Side-chain replacements in a minibinder for an FRG domain-containing protein

A phenylalanine, set on a loop among leucines and glutamines, is the only aromatic residue in the site we are looking at. It belongs to our target, an FRG domain-containing protein from Pseudomonadota. All the structures and binding effects that follow come from computation, and none has been measured.

Here is the target sequence: MDLGLENTLNQREITSLQSLLEALGEDNDGYTGAVWYRGQARAEWTLTPGYVRLETPPSEATLLKRFKQSAAMLIEMAPRESFDWLFLMQHYGVPTRLLDWSESPLVGLYFAVEDLVNDPDHDGSLWLLRPSELNKNARINNRDEEGYIPSFEDEELQNYSVESLAQNRRIQLLPVATIATRNNARIQAQLGVFTIHHHENTPIEEVGDSTHVIKYVIPKSAKPLIYKQLQLLGFSRFQLFPELASIGAIIKGGIQ

And here is the starting binder, 63 residues long: GEEDIKELKKRILEIREKDPNMSTKEQLAKAVKLLEEYVDSFPEEDKEDVKEFIKNMRKVLNQ

Co-folded model of the target and the binder:
Amino acid sequence: MDLGLENTLNQREITSLQSLLEALGEDNDGYTGAVWYRGQARAEWTLTPGYVRLETPPSEATLLKRFKQSAAMLIEMAPRESFDWLFLMQHYGVPTRLLDWSESPLVGLYFAVEDLVNDPDHDGSLWLLRPSELNKNARINNRDEEGYIPSFEDEELQNYSVESLAQNRRIQLLPVATIATRNNARIQAQLGVFTIHHHENTPIEEVGDSTHVIKYVIPKSAKPLIYKQLQLLGFSRFQLFPELASIGAIIKGGIQ
Amino acid sequence: GEEDIKELKKRILEIREKDPNMSTKEQLAKAVKLLEEYVDSFPEEDKEDVKEFIKNMRKVLNQ
């Protein structure tokens, strides 16, 4: 037996909002760093961005070029940097190397259970990420502050740009957690926290010893109850989705 | 009735808007108090489920 499997993903089952709160209380006990959450409709899905999952994608530069051509009528000002374009692509549903995270566990939980129409027969998942712990695996921790998380403008992220990946194909860097600044007028309403992959395709949960993540599995039978509980707390598709998803689907369809 | 439930949902959303630095636990505690205030306005078939939710949330939040 390979004892290395004992260091695999820490996971727990949750069946209600109260069981989640109990689990978060235990799992965050004593931890003082930032904690991010991501909900996924199917528990078997890995933490792998849409572009990384494509089998034979066009180059990232090609997707960016197509997006710029199609999106000109949808934005007021052209972004200055390639990362700003990636944020817009992600916002509008074009495949990128980004995963969206939320600082709210309830937002994450909503996305894990909300698509009862398309994924009623699948267990959902809510992921807890400790972003500074992920970043230590990528050797991004060299500031005078505990729990450092870079922004996309910082020098540490320059290797993750579209331009750098095209120029440095021999370099294989791990995925990292990063923050989009709120001063970017192109990024609305999102909490603005992301992970970004490089050439290395390793899912977030498979990086290092996996101690930077916890997976909360939501049995499919518990999804209706949790969804109802979130609705009692004011969460609804109309309040979360009118600006997030529909424009992105149109742009994605237009650039394919 | 239905107008009370619409008012409840509006007030719950305002909790998140009024203090963005409020912890999730604090936001939920305030939301549960509002749910309790409006329990009698829910349809009869839902009241027991709402009461049970409130009870369970109080156990978790009042620690």

The binder's first helix lays Ile12, Leu13 and Arg16 near that phenylalanine, Phe235. Its second helix brings Thr24 and Leu28 to target Leu106, and a loop sets Phe42 against target Leu232. Its third helix runs from there toward the target's Leu17, Gln18, Leu21 and Glu22. Each round modifies the best design so far.

We begin with D49R, which ranks far worse than the starting design. Binder Asp49, on the third helix, has no stable partner, and the arginine only grazes target Lys228. Bringing two positive charges together is a plausible cause, and the aspartate stays.

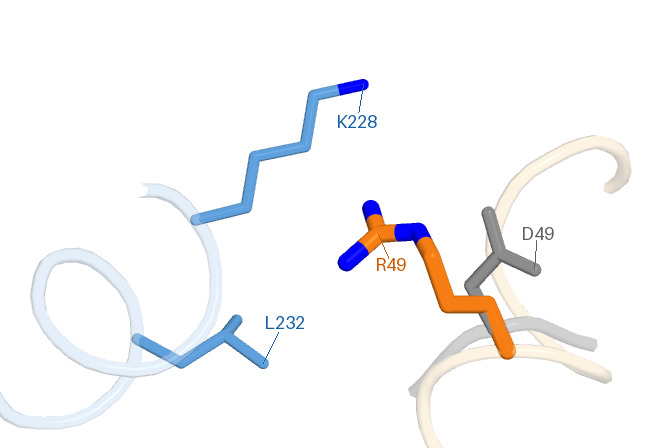
D49R beside target Lys228 and Leu232, with the old side chain in gray, the new one in orange and target residues in blue. In every panel, a dashed line is a polar contact in that particular model; the text follows the consensus of the predictions, so the two can differ.

Next come L13Q and M57L, and the pair is predicted to be beneficial. On the first helix, Gln13 keeps the leucine's contact with target Gln239, while its amide adds a hydrogen bond to the backbone of Gly234. On the third, Leu57 holds target Leu17 but gives up Leu21. Elsewhere, binder Lys9 meets target Gly234, and binder Asp49 forms a salt bridge with target Lys228. We cannot divide the credit, and both replacements carry forward.

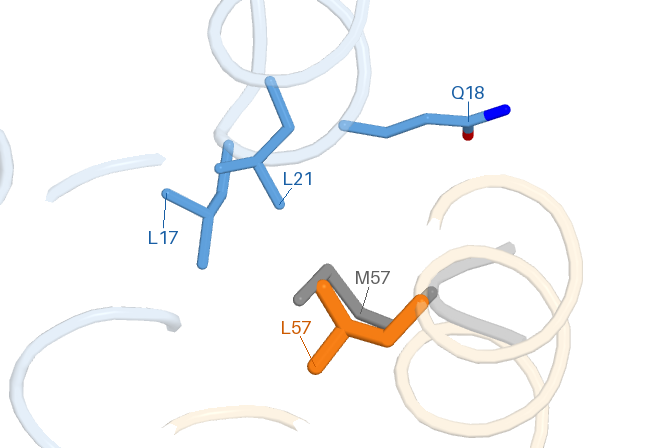
M57L with target Leu17, Gln18 and Leu21.

D49T together with V60I scores below this new best design. Threonine has no charge and loses the salt bridge to target Lys228, while isoleucine covers the same target residues as valine: Gln18, Leu21 and Glu22. Binder Lys9 and Gln13 also let go of target Gly234. The lost polar contacts may be the cost, and neither replacement is kept.

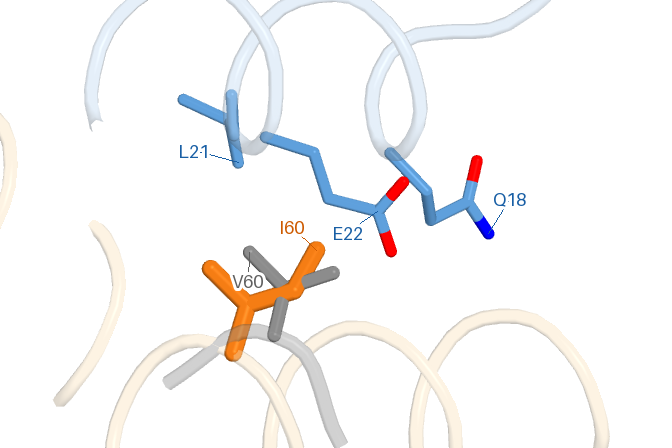
V60I with target Gln18, Leu21 and Glu22.

With F53L and V60L, both on the third helix, the design ranks worse. Binder Phe53 spans target Leu17, Gln229, Leu232 and Leu233, and the smaller leucine no longer reaches Leu17. Binder Leu57 loses that residue too, and Gln13 loses its bond to the target backbone, although Leu60 retains valine's partners. Perhaps position 53 needs more bulk, but this round does not isolate it.

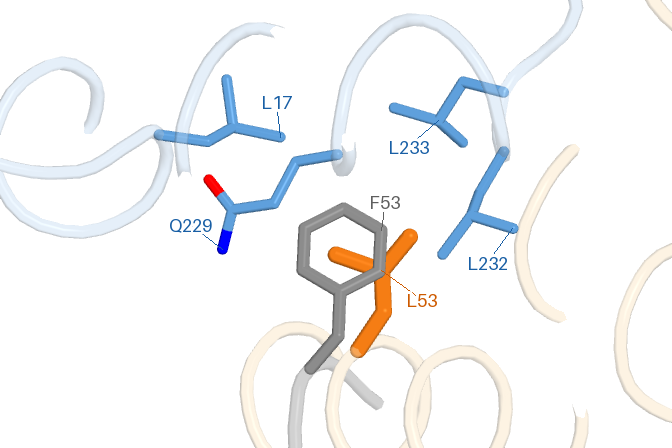
F53L among target Leu17, Gln229, Leu232 and Leu233.

F53L appears again, now with L57K, and the result ranks far worse than the best design so far. The binder cannot be placed reliably on the target, so we have no new contacts to read. Both original side chains touch target Leu17, and shrinking one while charging the other probably spoils that hydrophobic patch.

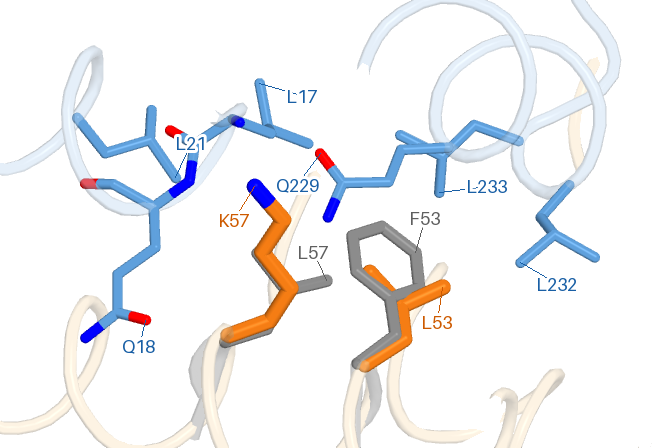
F53L and L57K, overlaid on the earlier design's pose, near target Leu17, Leu21, Leu232 and Leu233.

The combination of Q13Y and N56E is predicted to be strongly deleterious. Binder Tyr13 still lies against target Gln239 but lacks glutamine's hydrogen bond to Gly234. Binder Glu56 touches target Gln18, as the asparagine does. The missing bond or the added charge could matter, though such modest contact changes hardly explain so large a drop.

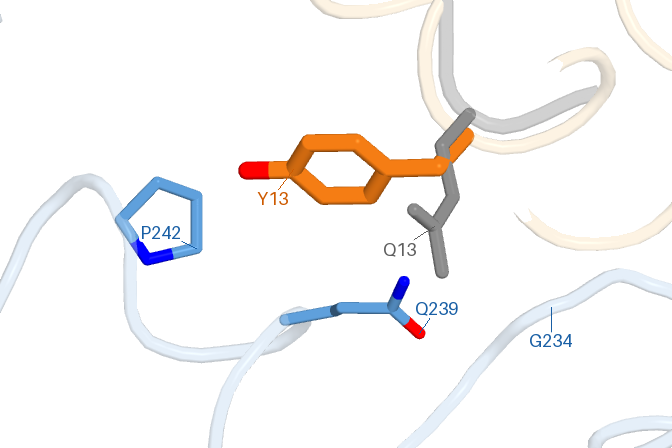
Q13Y with target Gly234, Gln239 and Pro242.

Now take a single replacement on the second helix, Q27F, with which the design is predicted to bind more tightly. Binder Gln27 makes no lasting contact, whereas the phenylalanine ring settles against target Leu106, Leu233 and Phe235. Covering this nonpolar surface is the likely benefit. Nearby, binder Gln13 moves its hydrogen bond from target Gly234 to Gln239, and binder Arg16 picks up the Gly234 backbone. Phe27 joins the best design so far.

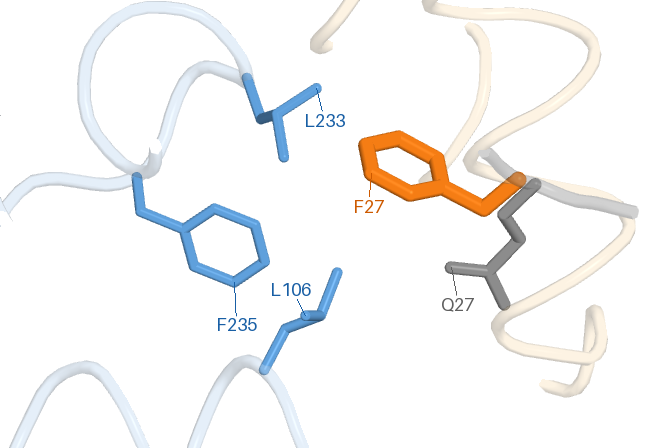
Q27F with target Leu106, Leu233 and Phe235.

Q13D and V50R together score far below that design. Binder Asp13 loses the hydrogen bond to target Gln239 and finds no steady substitute. On the third helix, Arg50 keeps valine's contact with target Leu232 and even bonds to its backbone. But the whole binder sits differently, so that new bond belongs to another arrangement and cannot be read as a simple gain.

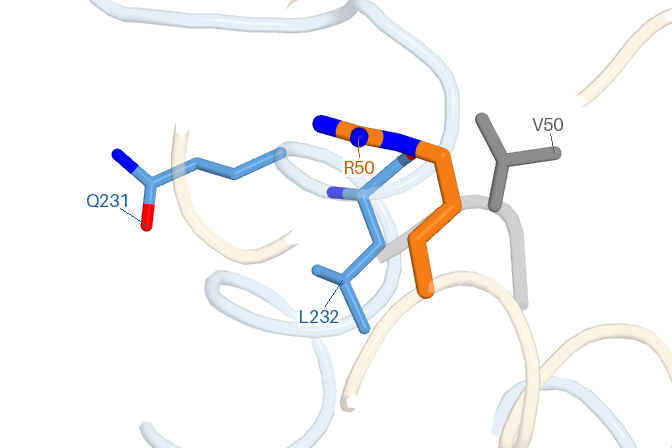
V50R near target Gln231 and Leu232, with the old binder overlaid on the new pose.

What about R16K with F42Y? The pair is predicted to be neutral. Binder Arg16 donates hydrogen bonds to the target backbone at Leu233 and Gly234, while lysine merely brushes Phe235. In the binder's loop, tyrosine rests on target Leu232 just as phenylalanine does. Binder Gln13 and Phe27 lose contacts while Lys9 and Asp49 gain some, which may even things out. The best design so far is unchanged.

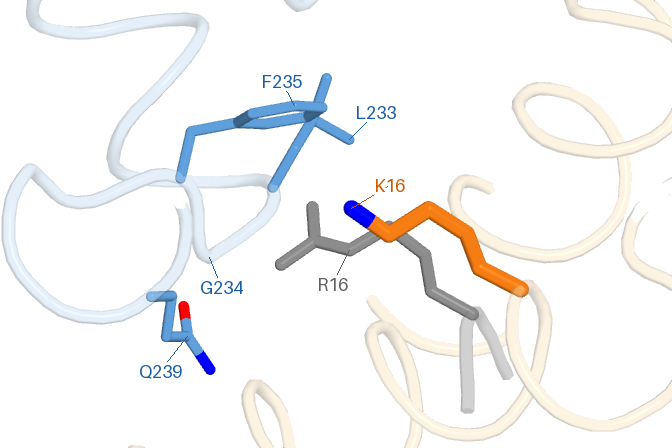
R16K with target Leu233, Gly234, Phe235 and Gln239.

With V60M alone, the design is predicted to bind more weakly. Methionine meets target Gln18, Leu21 and Glu22 as valine does, but binder Leu57, a helical turn away, comes off target Leu17. A long, flexible side chain may suit this spot less than a compact one. Valine stays.

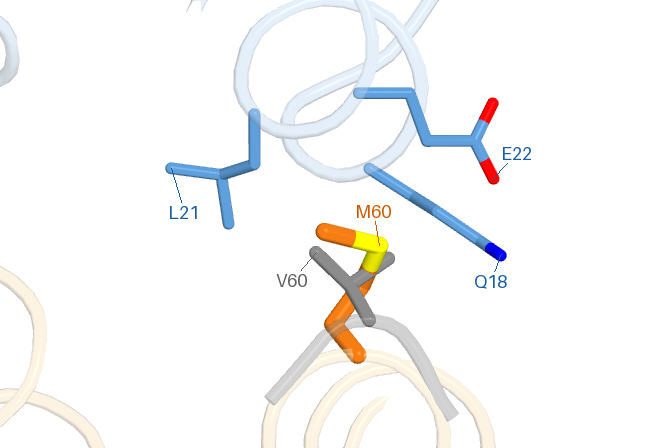
V60M with target Gln18, Leu21 and Glu22.

The round that combines I12V and F42R ranks far worse, and it yields no trustworthy placement of the binder. Beforehand, binder Ile12 rests on target Leu233 and binder Phe42 on target Leu232. Trimming one and swapping the other for a charged side chain presumably leaves these adjacent leucines poorly covered, though either replacement could dominate.

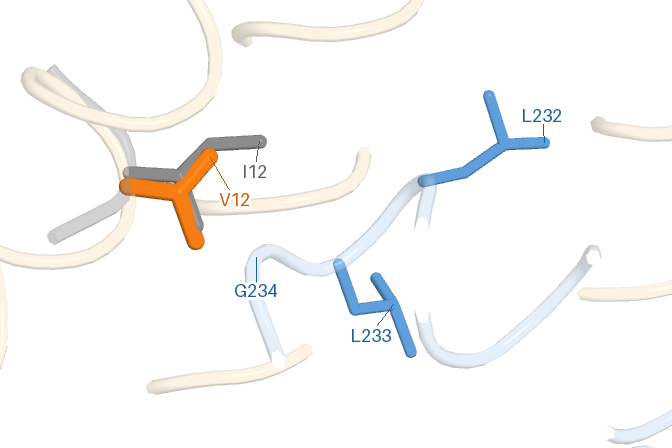
I12V, overlaid on the earlier design's pose, near target Leu232, Leu233 and Gly234.

L28H, on the second helix, is predicted to be strongly deleterious by itself. Binder Leu28 nestles among target Leu21, Leu106 and Leu233, and with histidine no dependable complex emerges. A polar ring would probably find little to hydrogen-bond with among those leucines.

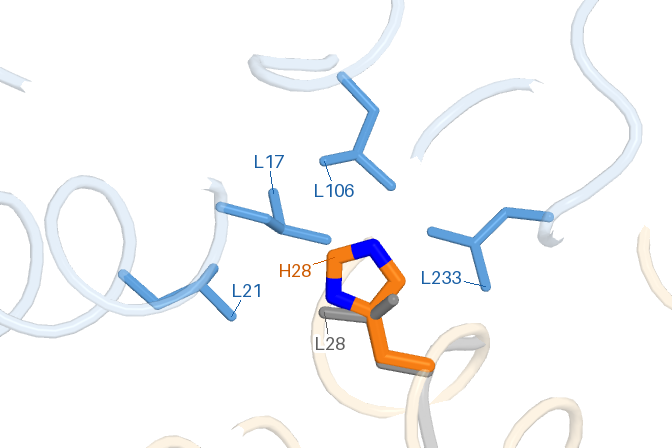
L28H, overlaid on the earlier design's pose, among target Leu17, Leu21, Leu106 and Leu233.

On the third helix, D49Q plus N56H scores below the best design so far. Binder His56 preserves asparagine's packing and hydrogen bond with target Gln18. Binder Gln49 still reaches target Lys228, but through a hydrogen bond in place of the salt bridge. That fits a preference for negative charge at position 49, although the histidine may share the blame.

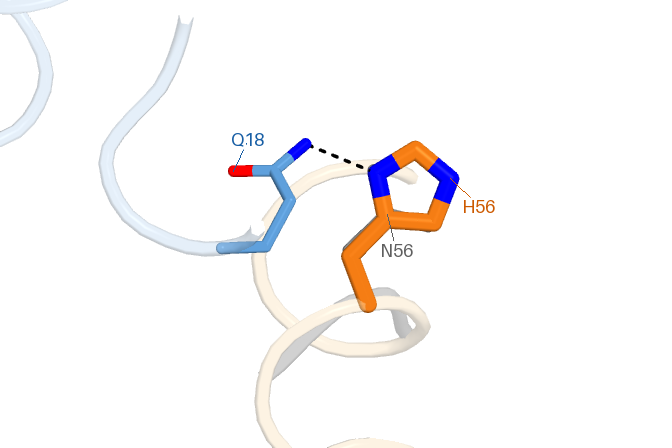
N56H beside target Gln18.

When F53Y comes with L57S, the design ranks far worse. Binder Tyr53 keeps target Gln229 and Leu232 but trades Leu17 and Leu233 for Gln18. Binder Ser57 also leaves Leu17 and hydrogen-bonds to Gln18, while binder Asn56 loses its own bond there. Contacts shift along the second helix as well. The new polar contacts seem a poor exchange for hydrophobic packing.

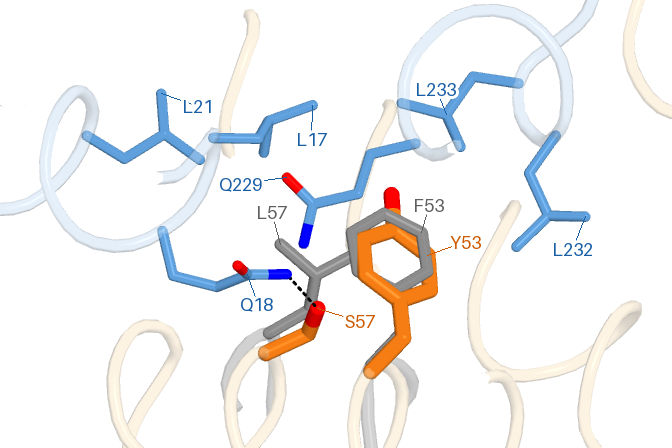
F53Y and L57S with target Leu17, Gln18, Leu21, Gln229, Leu232 and Leu233.

We return to the second helix with L28K, which scores far below the best design so far. As with histidine, the binder's position becomes uncertain. Lysine would put a charge where leucine meets target Leu21, Leu106 and Leu233. Two separate single replacements now suggest that this position needs to be nonpolar.

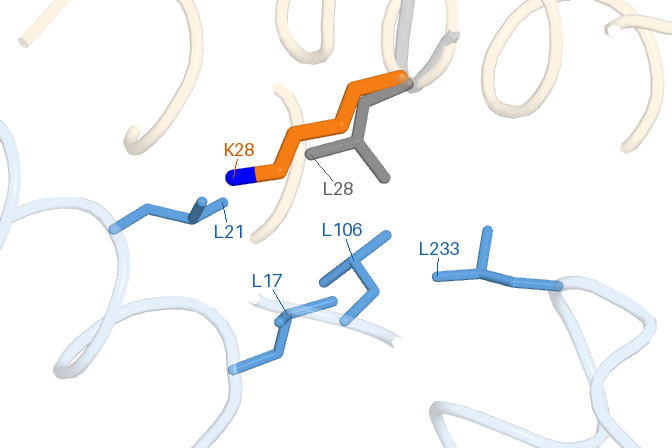
L28K, overlaid on the earlier design's pose, among target Leu17, Leu21, Leu106 and Leu233.

V60I, this time on its own, ranks about level with the best design so far. Isoleucine keeps target Gln18, Leu21 and Glu22. Binder Leu35 gains target Leu232, and binder Leu57 loses target Leu17, so that loss alone is unlikely to explain the methionine result. Branching close to the backbone, as in valine, may be what suits this spot. The replacement is not carried forward.

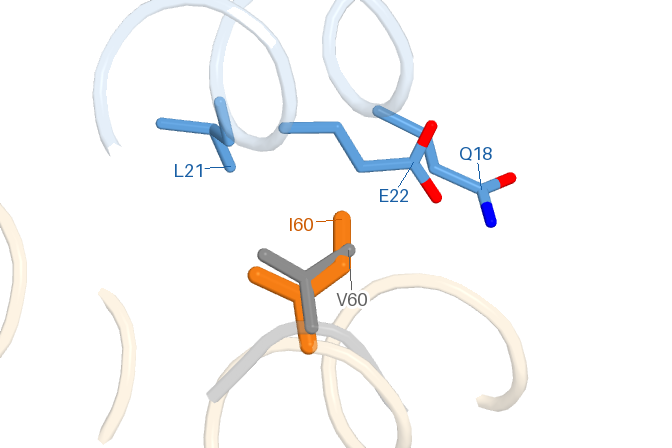
V60I beside target Gln18, Leu21 and Glu22.

Put R16Q together with V60M, and the design is predicted to bind much more weakly. The shorter binder Gln16 loses arginine's bonds to the target backbone at Leu233 and Gly234. Binder Met60 misses target Gln18, and Leu57 again comes off target Leu17. Since V60M alone costs less, the glutamine probably adds to the damage.

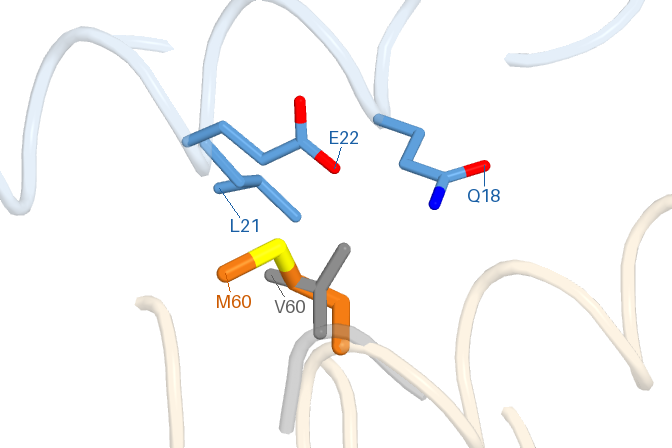
V60M beside target Gln18, Leu21 and Glu22.

I12M and F53W arrive together, and the design scores above the best design so far. Binder Met12 keeps isoleucine's contact with target Leu233. Binder Trp53 lies on target Gln229, Leu232 and Leu233, without phenylalanine's contact to Leu17. Binder Lys9 gains target Gln231 and Leu232, and binder Gln13 regains the Gly234 backbone, while binder Arg16, Leu28 and Val50 each give up a contact with target Leu232 or Leu233. The broader ring and flexible methionine may fit those leucines more closely, but we cannot separate their effects. Both are kept.

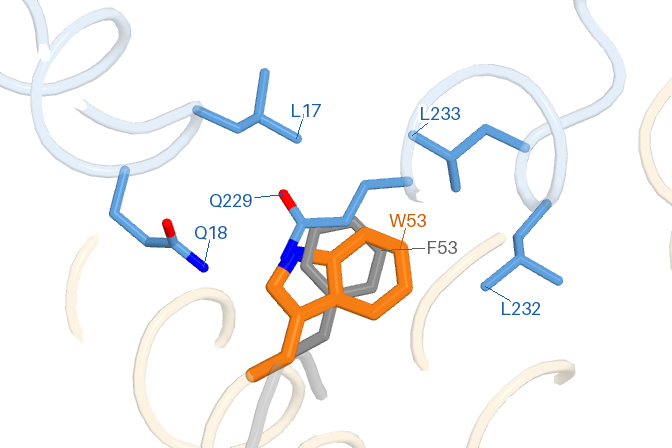
F53W with target Leu17, Gln18, Gln229, Leu232 and Leu233.

That gives us the best design overall, carrying I12M, L13Q, Q27F, F53W and M57L. It ranks far better than the start, and its interface is predicted with confidence.

Its sequence is: GEEDIKELKKRMQEIREKDPNMSTKEFLAKAVKLLEEYVDSFPEEDKEDVKEWIKNLRKVLNQ

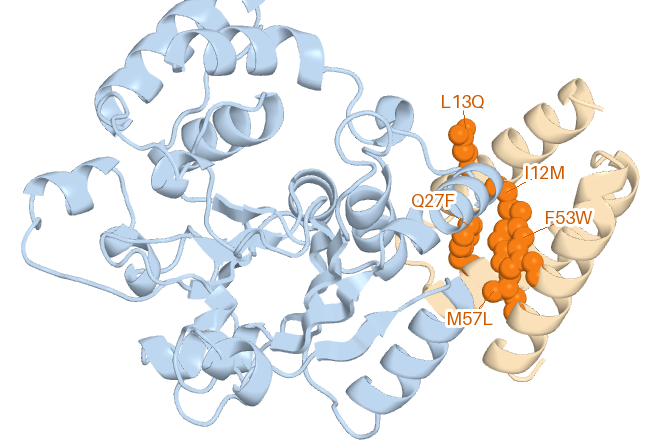
The final complex, with the target in pale blue, the binder in pale orange and the side chains that differ from the start as orange spheres.

So what does this target want from a binder? Above all, the predictions favor nonpolar cover for its leucines and Phe235. The clearest evidence is on the binder's second helix, where Phe27 covers target Leu106, Leu233 and Phe235, and Leu28 meets target Leu21 and Leu106. Paired replacements support a large aromatic at binder position 53 alongside methionine at 12, with leucine at 57 and an aromatic ring at 42. Position 60 does best with valine or isoleucine.

Around that core, the predictions favor glutamine at binder position 13, within reach of the target's Gly234 backbone, and a long basic side chain at 16. They also favor an acid near target Lys228, a role played by binder Asp49 through much of the series and by Asp46 in the final complex. What they argue against is a polar or charged residue at binder position 28, arginine at 49 and methionine at 60, and, less certainly, a polar residue at 57 or a smaller one at 53.